Substitutions in a minibinder against a bacterial DUF2147 domain-containing protein

Target, the DUF2147 domain-containing protein: MKKHITLLMLLFFAVSIQAQQGTIFGQWKTIDDETGEAMSIIEIYKKDDKVFGKIIDILNPANRDKTCIYCKGEDYDKPLIGLDIIKSLEKDDDEYEGGTIFDPEKGKEYKAKLWIDEDDKNILNVRGYIAFLFRTQQWVRR

Starting binder, 88 residues: SLFFKSSPPDPEKAKRALKMAEVLMEDAEEEFGVTPEEKELFTEIAAYHLYHIIRDLVMDEKEIEEQLKKVKAMTPEEKLEAFIEIVQ

A model of the two together, with the target as the first chain:
Amino acid sequence: MKKHITLLMLLFFAVSIQAQQGTIFGQWKTIDDETGEAMSIIEIYKKDDKVFGKIIDILNPANRDKTCIYCKGEDYDKPLIGLDIIKSLEKDDDEYEGGTIFDPEKGKEYKAKLWIDEDDKNILNVRGYIAFLFRTQQWVRR
Amino acid sequence: SLFFKSSPPDPEKAKRALKMAEVLMEDAEEEFGVTPEEKELFTEIAAYHLYHIIRDLVMDEKEIEEQLKKVKAMTPEEKLEAFIEIVQ
């Protein structure tokens, strides 16, 4: 008689477990995948139903005062800390795409796709594209 | 740099880029009427752009090989579209 309620609770827990793949929102350490060193802290946040990422810290003190000399428009020569480098992503299933990521040191913009790692919710996969070619980095939750 | 610093010249990545360009253009004569001379020129142009893209993205050998497999599986029309995309 209480089996229907118990089954519904088990189904509810199963759905809840699958829906808890980790949030993309929060603070992430960018990792140089050749050296393993953490380089900066990016805060991923939502604004106007789009997803953005802002540099909130640069771990090498020598680089904290740098400005965006390759930025266009309002961001030209603004401090790197406080700069949005991820712009206008939209959620598509378990992934965020349709927006861009910018490398302020190279002045290069890439189409971006971001998703929480299937095996570790403290890992954010960050994929940049030029044409059909891409490279994926992993950022680590702070 | 958030992604990576520029890398020095890399002969192995240049060979990979040329191979990928050759695969992209392999159907051009039969399917699109490209002459042998045009095919050679377009292959060189594609290899130049692919080399710089591979370096700009700092692709490792595993990533390059996976992308090459995907290019090999493309239809002639997909290869043409991919060529247009990389040279723009």
């Amino acid at each position: 008689m209480k089996k229907h309620i118990t089954l519904l609770m088990l189904l509810f827990f199963a759905v809840s477990i699958q829906a808890q793949q980790g949030t993309i929102f929060g603070q992430w350490k960018t990792i140089d995948d050749e050296t393993g060193e953490a380089m900066s802290i990016i805060e991923i946040y939502k604004k106007d139903d789009k997803v953005f990422g802002k540099i909130i810290d640069i771990l090498n003190p020598a680089n904290r005062d740098k400005t965006c000399i390759y930025c266009k428009g309002e961001d030209y020569d603004k401090p790197l800390i406080g700069l949005d480098i991820i712009k206008s992503l939209e959620k598509d299933d378990d992934e965020y795409e349709g927006g861009t990521i910018f490398d302020p040191e190279k002045g290069k913009e890439y189409k971006a796709k971001l998703w929480i790692d299937e095996d570790d919710k403290n890992i954010l996969n960050v994929r940049g594209y030029i044409a059909f070619l891409f490279r994926t980095q992993q950022w680590v939750r702070r | 740099s958030l992604f990576f610093k520029s890398s020095p010249p890399d002969p192995e990545k240049a060979k990979r880029a040329l191979k990928m360009a050759e695969v992209l253009m392999e159907d051009a004569e039969e399917e699109f009427g490209v002459t042998p001379e045009e095919k050679e020129l377009f292959t060189e142009i594609a290899a130049y752009h692919l080399y710089h893209i591979i370096r700009d993205l700092v692709m490792d050998e595993k990533e390059i090989e996976e992308q090459l497999k995907k290019v090999k599986a493309m239809t002639p029309e997909e290869k043409l579209e991919a060529f247009i995309e990389i040279v723009q």

The target site combines strands and loops. A hydrophobic stretch runs from Ile130 through Ala131, Phe132 and Leu133 to Phe134, accompanied by Tyr110 and the positively charged Lys106, Lys108 and Arg135. The binder meets it with four helices and several loops. All structures and binding outcomes here are computer predictions, not measurements.

1. Q: What do Phe3Arg in the binder's N-terminal loop and Ile53Val in helix 2 do? A: Predicted binding is about the same, so the starting design stays. Phe3 lay against target Ile101, Tyr110 and Gln137, whereas arginine finds no lasting partner. The pose shifts, and binder Ser1 and Leu2 lose contacts too. Valine keeps the isoleucine's packing against target Ile130 and Leu133, which may matter more than the loop contacts.

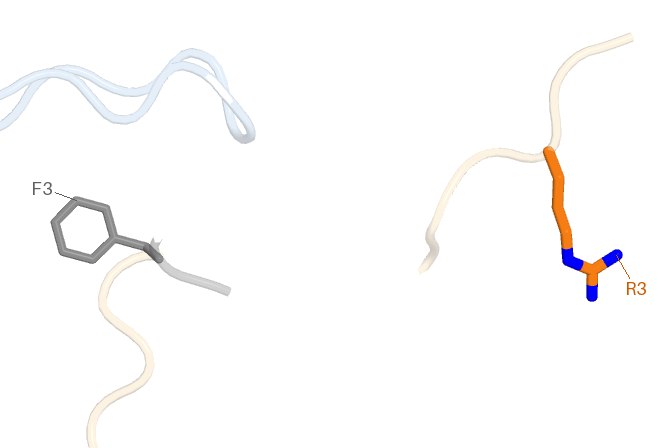
Phe3Arg, with the old binder overlaid on the new pose, the old side chain gray and the new orange; target residues, blue in close-ups, are too distant to appear here. The close-ups each come from a single predicted structure, whose polar contacts are dashed; the discussion ignores those that don't recur across predictions.

2. Q: How does Gln67Ser in helix 3 fare? A: It is predicted to improve binding greatly and is carried forward. Glutamine rested on target Leu133 and Phe134; serine meets Phe132 and Leu133 and hydrogen-bonds to the Phe132 backbone. Binder Met59 and Glu63 now reach target Phe134, and binder Ile54 reaches target Leu133. The short side chain probably satisfies a backbone polar group while letting its neighbours close in.

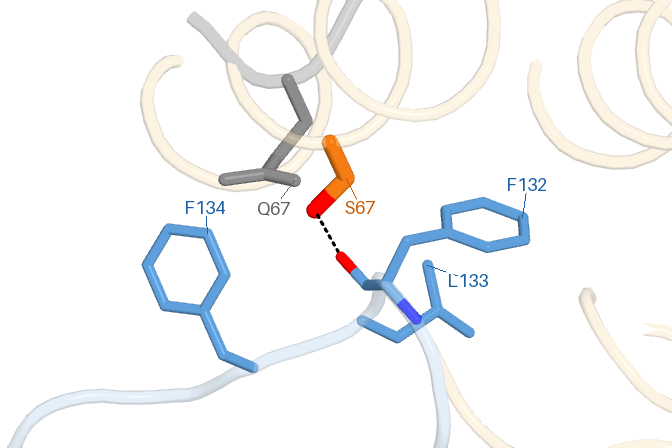
Gln67Ser with target Phe132, Leu133 and Phe134.

3. Q: What follows from Ser1Lys at the N-terminus and Asp56Tyr in helix 2? A: The pair is predicted to impair binding and is dropped. Ser1 only grazed the target, and lysine makes no stable contact. Tyrosine settles on target Ile130, but removes a negative charge that lay loosely beside target Lys106 and Lys108. That may be the cost, though neither substitution is tested alone.

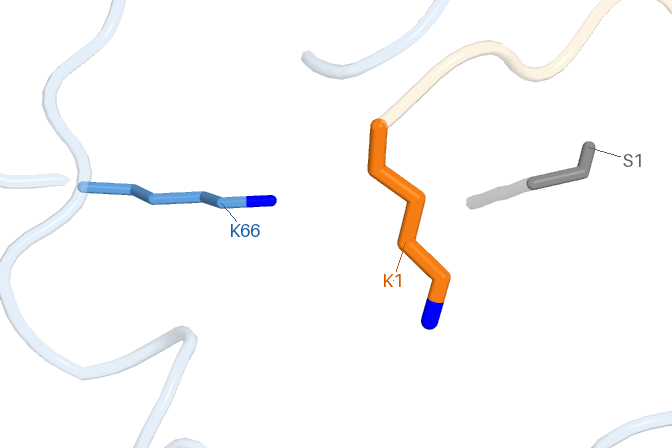
Ser1Lys with target Lys66, the old binder overlaid on the new pose.

4. Q: What does Lys5Ser do in the N-terminal loop? A: It impairs predicted binding, so lysine stays. Lysine only brushed target Lys106, and serine brushes target Glu34 and Lys106. These faint contacts do not explain the result.

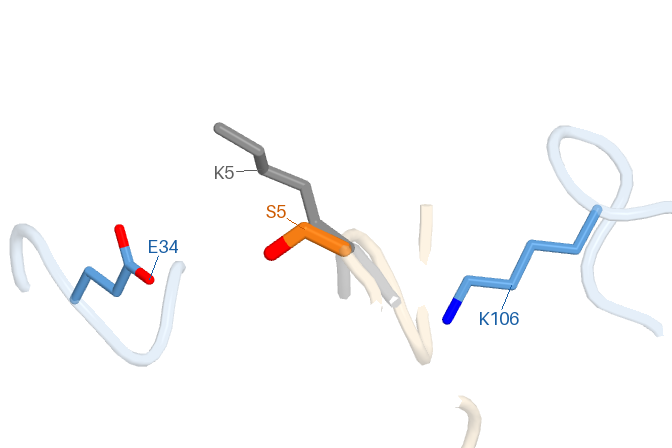
Lys5Ser with target Glu34 and Lys106.

5. Q: What about Leu57Phe in helix 2 with Asp60Trp in the following loop? A: Together they are predicted to impair binding, and neither is kept. Phenylalanine retains leucine's contacts with target Tyr110, Leu133, Phe134 and Arg135, adding Tyr129, Ile130 and a backbone hydrogen bond to Arg135. Position 60 hardly engages target Arg135 either way, and binder Met59 loses target Phe134. A side chain that touches more residues does not guarantee a better design.

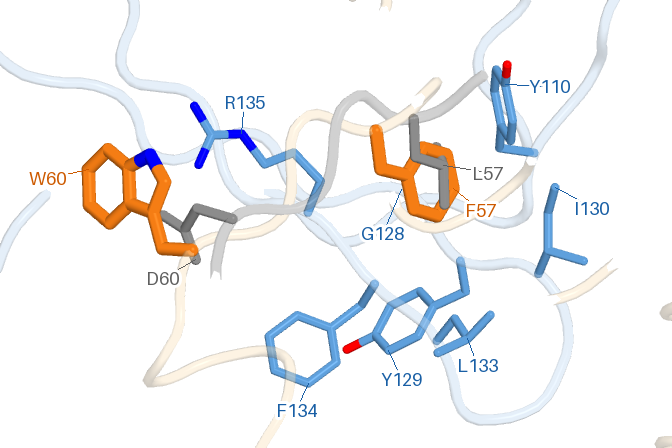
Leu57Phe and Asp60Trp with target residues including Tyr110, Tyr129, Ile130 and Arg135.

6. Q: How do Ile53Tyr in helix 2 and Lys70Leu in helix 3 fare? A: Binding is predicted to suffer, and both are dropped. Tyrosine covers the same target Ile130 and Leu133 as isoleucine, while leucine keeps target Phe132 and adds Phe134. Binder Glu85 loses its salt bridge to target Lys111, which may contribute.

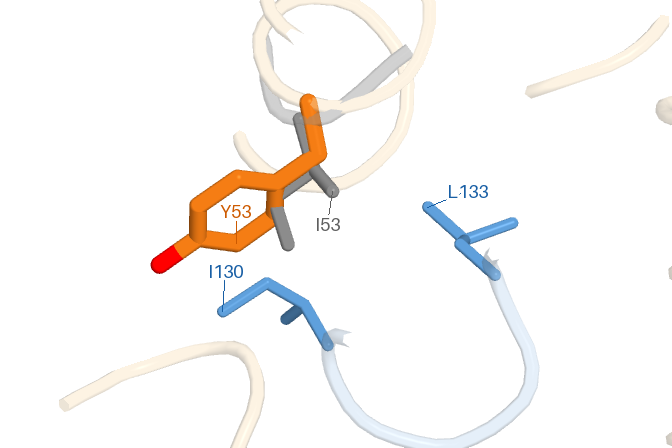
Ile53Tyr with target Ile130 and Leu133.

7. Q: What comes of Leu50Ile in helix 2 and Val58Gly in the following loop? A: They are predicted to improve binding, and both join the best design so far. Isoleucine keeps target Leu133 but gives up Phe132. Glycine preserves valine's backbone hydrogen bond to target Arg135, which needs no side chain. Target Leu133 gains binder Ile86 while losing binder Ile54, Leu57 and Ser67. This repacking may help, but neither substitution can take the credit alone.

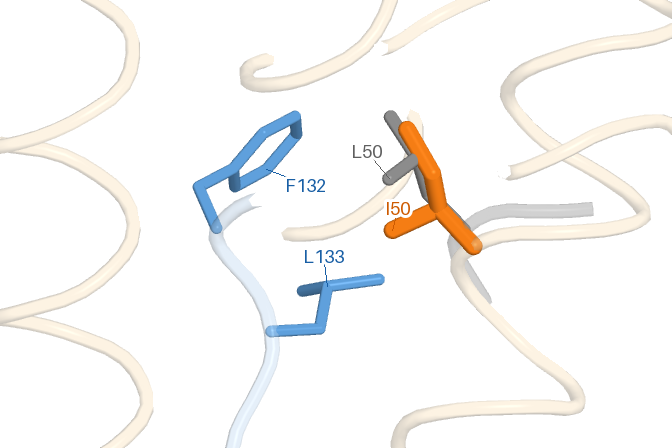
Leu50Ile with target Phe132 and Leu133.

8. Q: What happens with Met20Val in helix 1 and Val71Trp in helix 3? A: The pair is predicted to impair binding severely and is discarded. Methionine reached target Phe132 and Leu133, while the shorter valine holds neither. Tryptophan contacts target Phe132, as Val71 did. Lost reach on one side and added bulk on another plausibly spoil the fit around this ring.

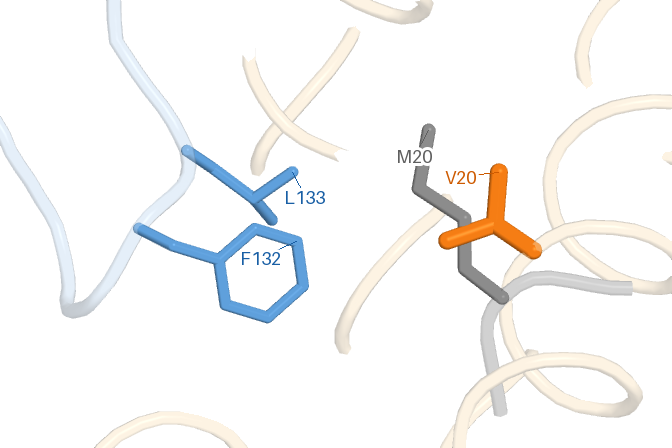
Met20Val with target Phe132 and Leu133.

9. Q: What is the effect of the loop substitutions Phe4Gln and Asp60Thr? A: Predicted binding improves, and both are carried forward. Glutamine gives up Phe4's packing against target Tyr110, Gly128, Arg135 and Gln137, plus its backbone hydrogen bond to target Lys106. Threonine only skims target Arg135, where aspartate formed a salt bridge. With only losses in view, the contacts do not account for the gain.

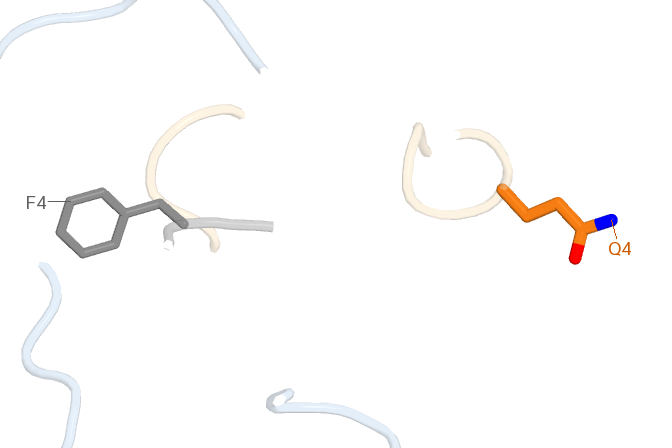
Phe4Gln, with the old binder overlaid on the new pose and no target residue near enough to draw.

10. Q: How do Ile54Phe and Asp56Val, both in helix 2, fare? A: They are predicted to impair binding sharply, so neither stays. Phenylalanine presses against target Leu133, which isoleucine scarcely reached. Valine trades aspartate's packing against target Lys106 and Lys108 for a backbone hydrogen bond to Lys106. Binder Ile86 also loses target Leu133. Crowding there, or the missing charge beside the lysines, could be responsible.

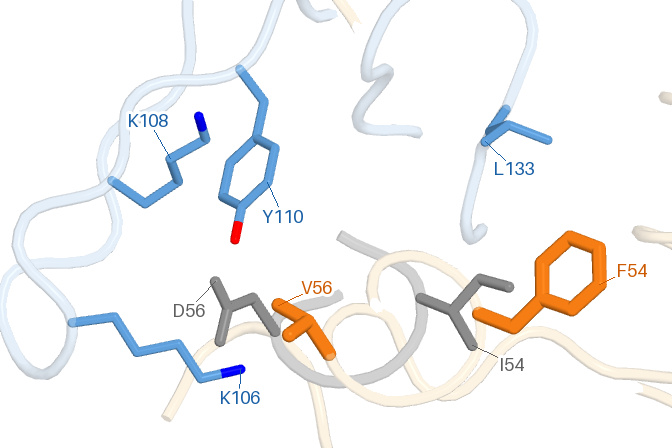
Asp56Val and Ile54Phe with target Lys106, Lys108, Tyr110 and Leu133.

11. Q: What does Glu66His do in helix 3? A: It leaves predicted binding essentially unchanged and is not adopted. Both side chains lie against target Phe134, suggesting that this contact does not depend on a negative charge.

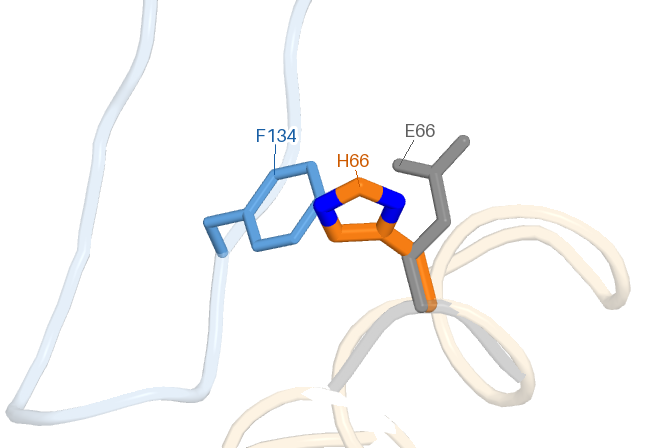
Glu66His with target Phe134.

12. Q: What about Asp56Trp in helix 2 with Lys70Ile in helix 3? A: This combination is predicted to impair binding and is set aside. Tryptophan leaves target Lys106 and Lys108 and hydrogen-bonds to Tyr110. Isoleucine removes a positive charge near target Arg127, keeps Phe134 and adds Phe132. However, binder Leu57 loses target Tyr110 and Arg135, and binder Gly58 loses its backbone hydrogen bond, perhaps outweighing those gains.

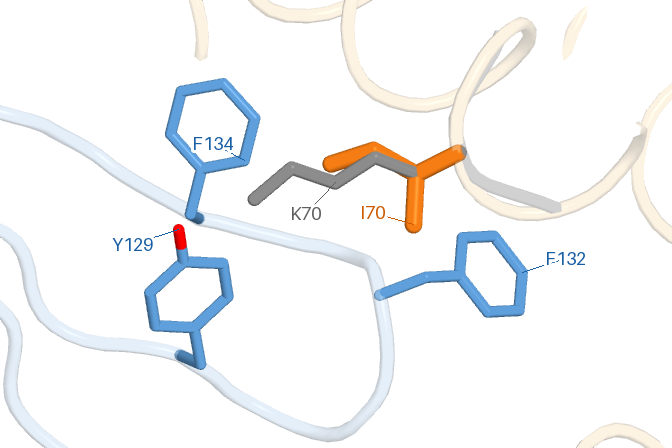
Lys70Ile with target Tyr129, Phe132 and Phe134, the old binder overlaid on the new pose.

13. Q: What follows from Leu2Glu in the N-terminal loop and Glu63Gln in helix 3? A: Predicted binding is impaired, and both are dropped. Position 2 loses target Glu105, which a glutamate may repel. Glutamine still lies against target Phe134 and Arg135, but lacks the salt bridge to Arg135 and the hydrogen bond to the Thr136 backbone. The pose shifts, consistent with binder Glu63 acting as an anchor, though either substitution could contribute.

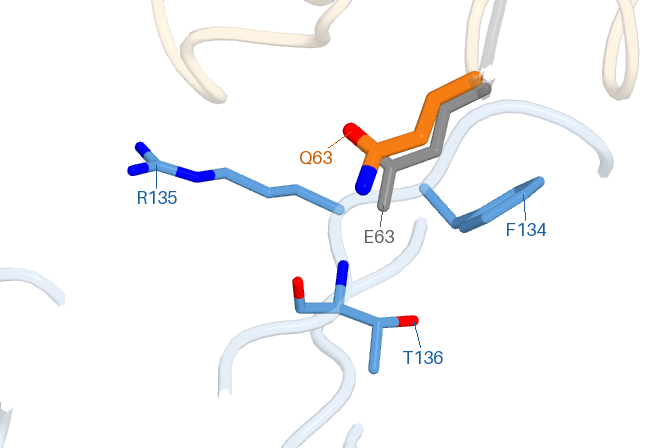
Glu63Gln with target Phe134, Arg135 and Thr136.

14. Q: How does Val71Phe in helix 3 fare alone? A: It is predicted to impair binding, so valine stays. The ring keeps target Phe132 and adds Leu133, but binder Met20 and Ser67 both lose target Phe132. A large side chain here seems to disturb its neighbours, which also fits the tryptophan in round 8.

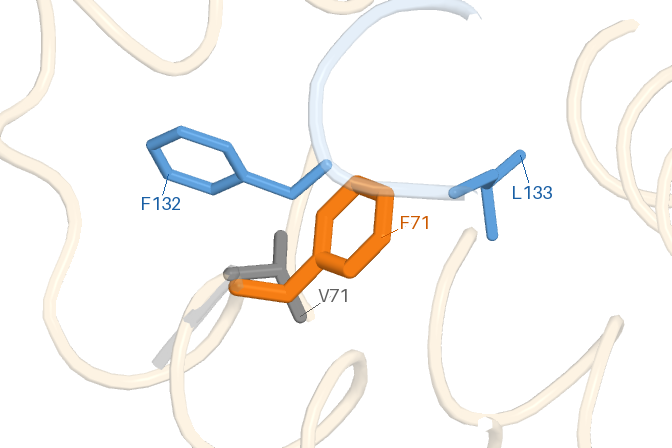
Val71Phe with target Phe132 and Leu133.

15. Q: What does Leu57Gly do in helix 2? A: It is predicted to impair binding greatly and is rejected. Leucine spanned target Tyr110, Phe134 and Arg135, while glycine offers only a backbone hydrogen bond to Arg135. Removing the side chain probably leaves a gap and may loosen the helix.

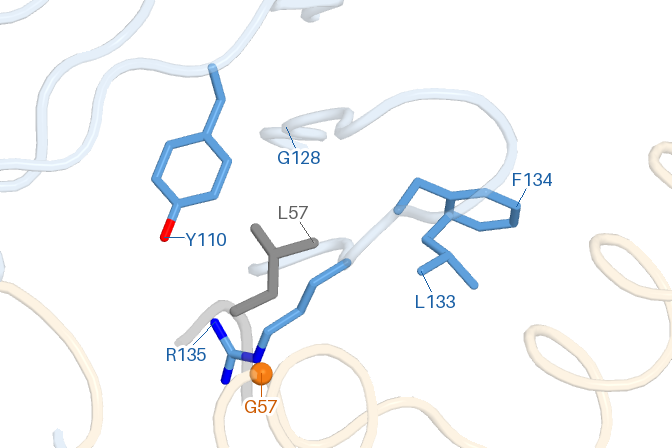
Leu57Gly with target Tyr110, Gly128, Leu133, Phe134 and Arg135.

16. Q: What does Lys70Leu in helix 3 do by itself? A: Predicted binding holds about level, and lysine is retained. Leucine keeps the contact with target Phe134 and removes the like charge near target Arg127, so that repulsion appears to cost little. This points toward Ile53Tyr as the liability in round 6, although the surrounding design has since changed.

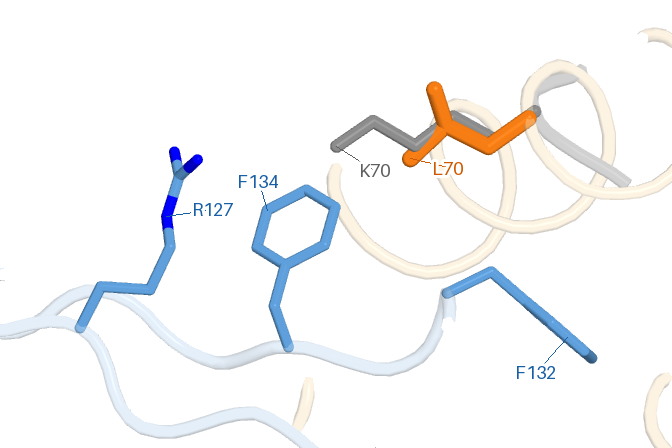
Lys70Leu with target Arg127, Phe132 and Phe134.

17. Q: What comes of Asp56Trp in helix 2 with Glu63Tyr in helix 3? A: The two are predicted to impair binding and are not kept. Tryptophan retains target Lys108 but not Lys106. Tyrosine preserves glutamate's packing and its hydrogen bond to the backbone of target Thr136, but cannot form the salt bridge to target Arg135. Removing two acids from a positively charged surface is a likely cause.

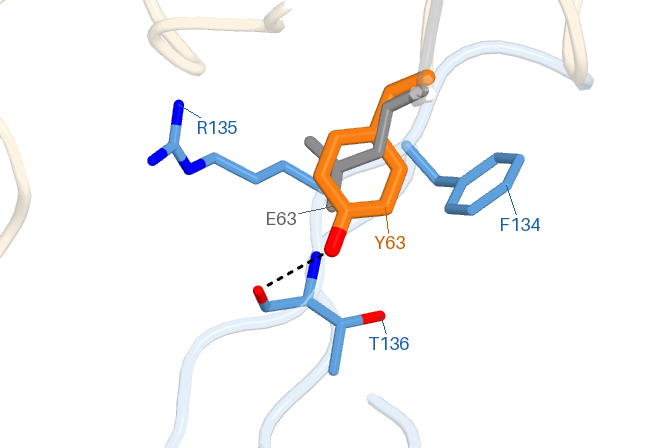
Glu63Tyr with target Phe134, Arg135 and Thr136.

The best design overall comes from round 9 and carries Phe4Gln, Leu50Ile, Val58Gly, Asp60Thr and Gln67Ser. It is predicted to bind far better than the start, with a confidently modelled interface.

Final binder: SLFQKSSPPDPEKAKRALKMAEVLMEDAEEEFGVTPEEKELFTEIAAYHIYHIIRDLGMTEKEIEESLKKVKAMTPEEKLEAFIEIVQ

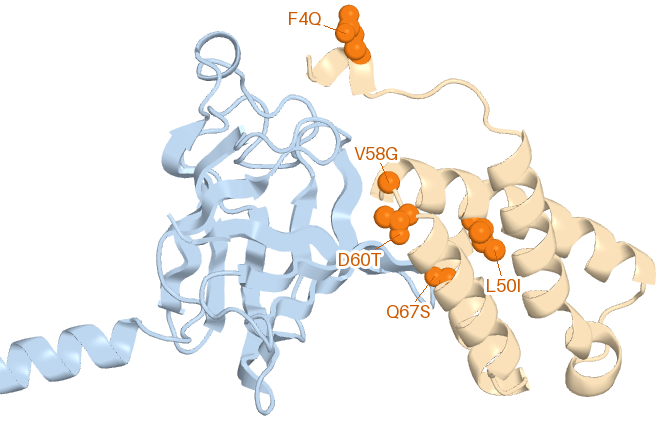
The final complex, with the target pale blue, the binder pale orange and side chains that differ from the start as orange spheres.

The predictions favor closely fitted nonpolar side chains around target Ile130 to Phe134, supplied by binder Met20, Ile50, Ile53, Leu57, Met59, Val71 and Ile86. Single substitutions give the clearest guidance: a small hydrogen-bonding serine at binder position 67, leucine at 57, compact valine at 71, and lysine at 5, which forms a salt bridge with target Asp32 in the final model. Paired substitutions suggest keeping acids at binder positions 56 and 63, facing target Lys106 and Lys108 and target Arg135, respectively. Glycine suffices for the backbone hydrogen bond at binder position 58, while 66 and 70 tolerate the single changes tried. The predictions argue against aromatic bulk at binder position 71 or stripping the side chain from 57 and, less certainly, against shortening Met20, neutralizing either acid, or placing rings at 53, 54 or 57.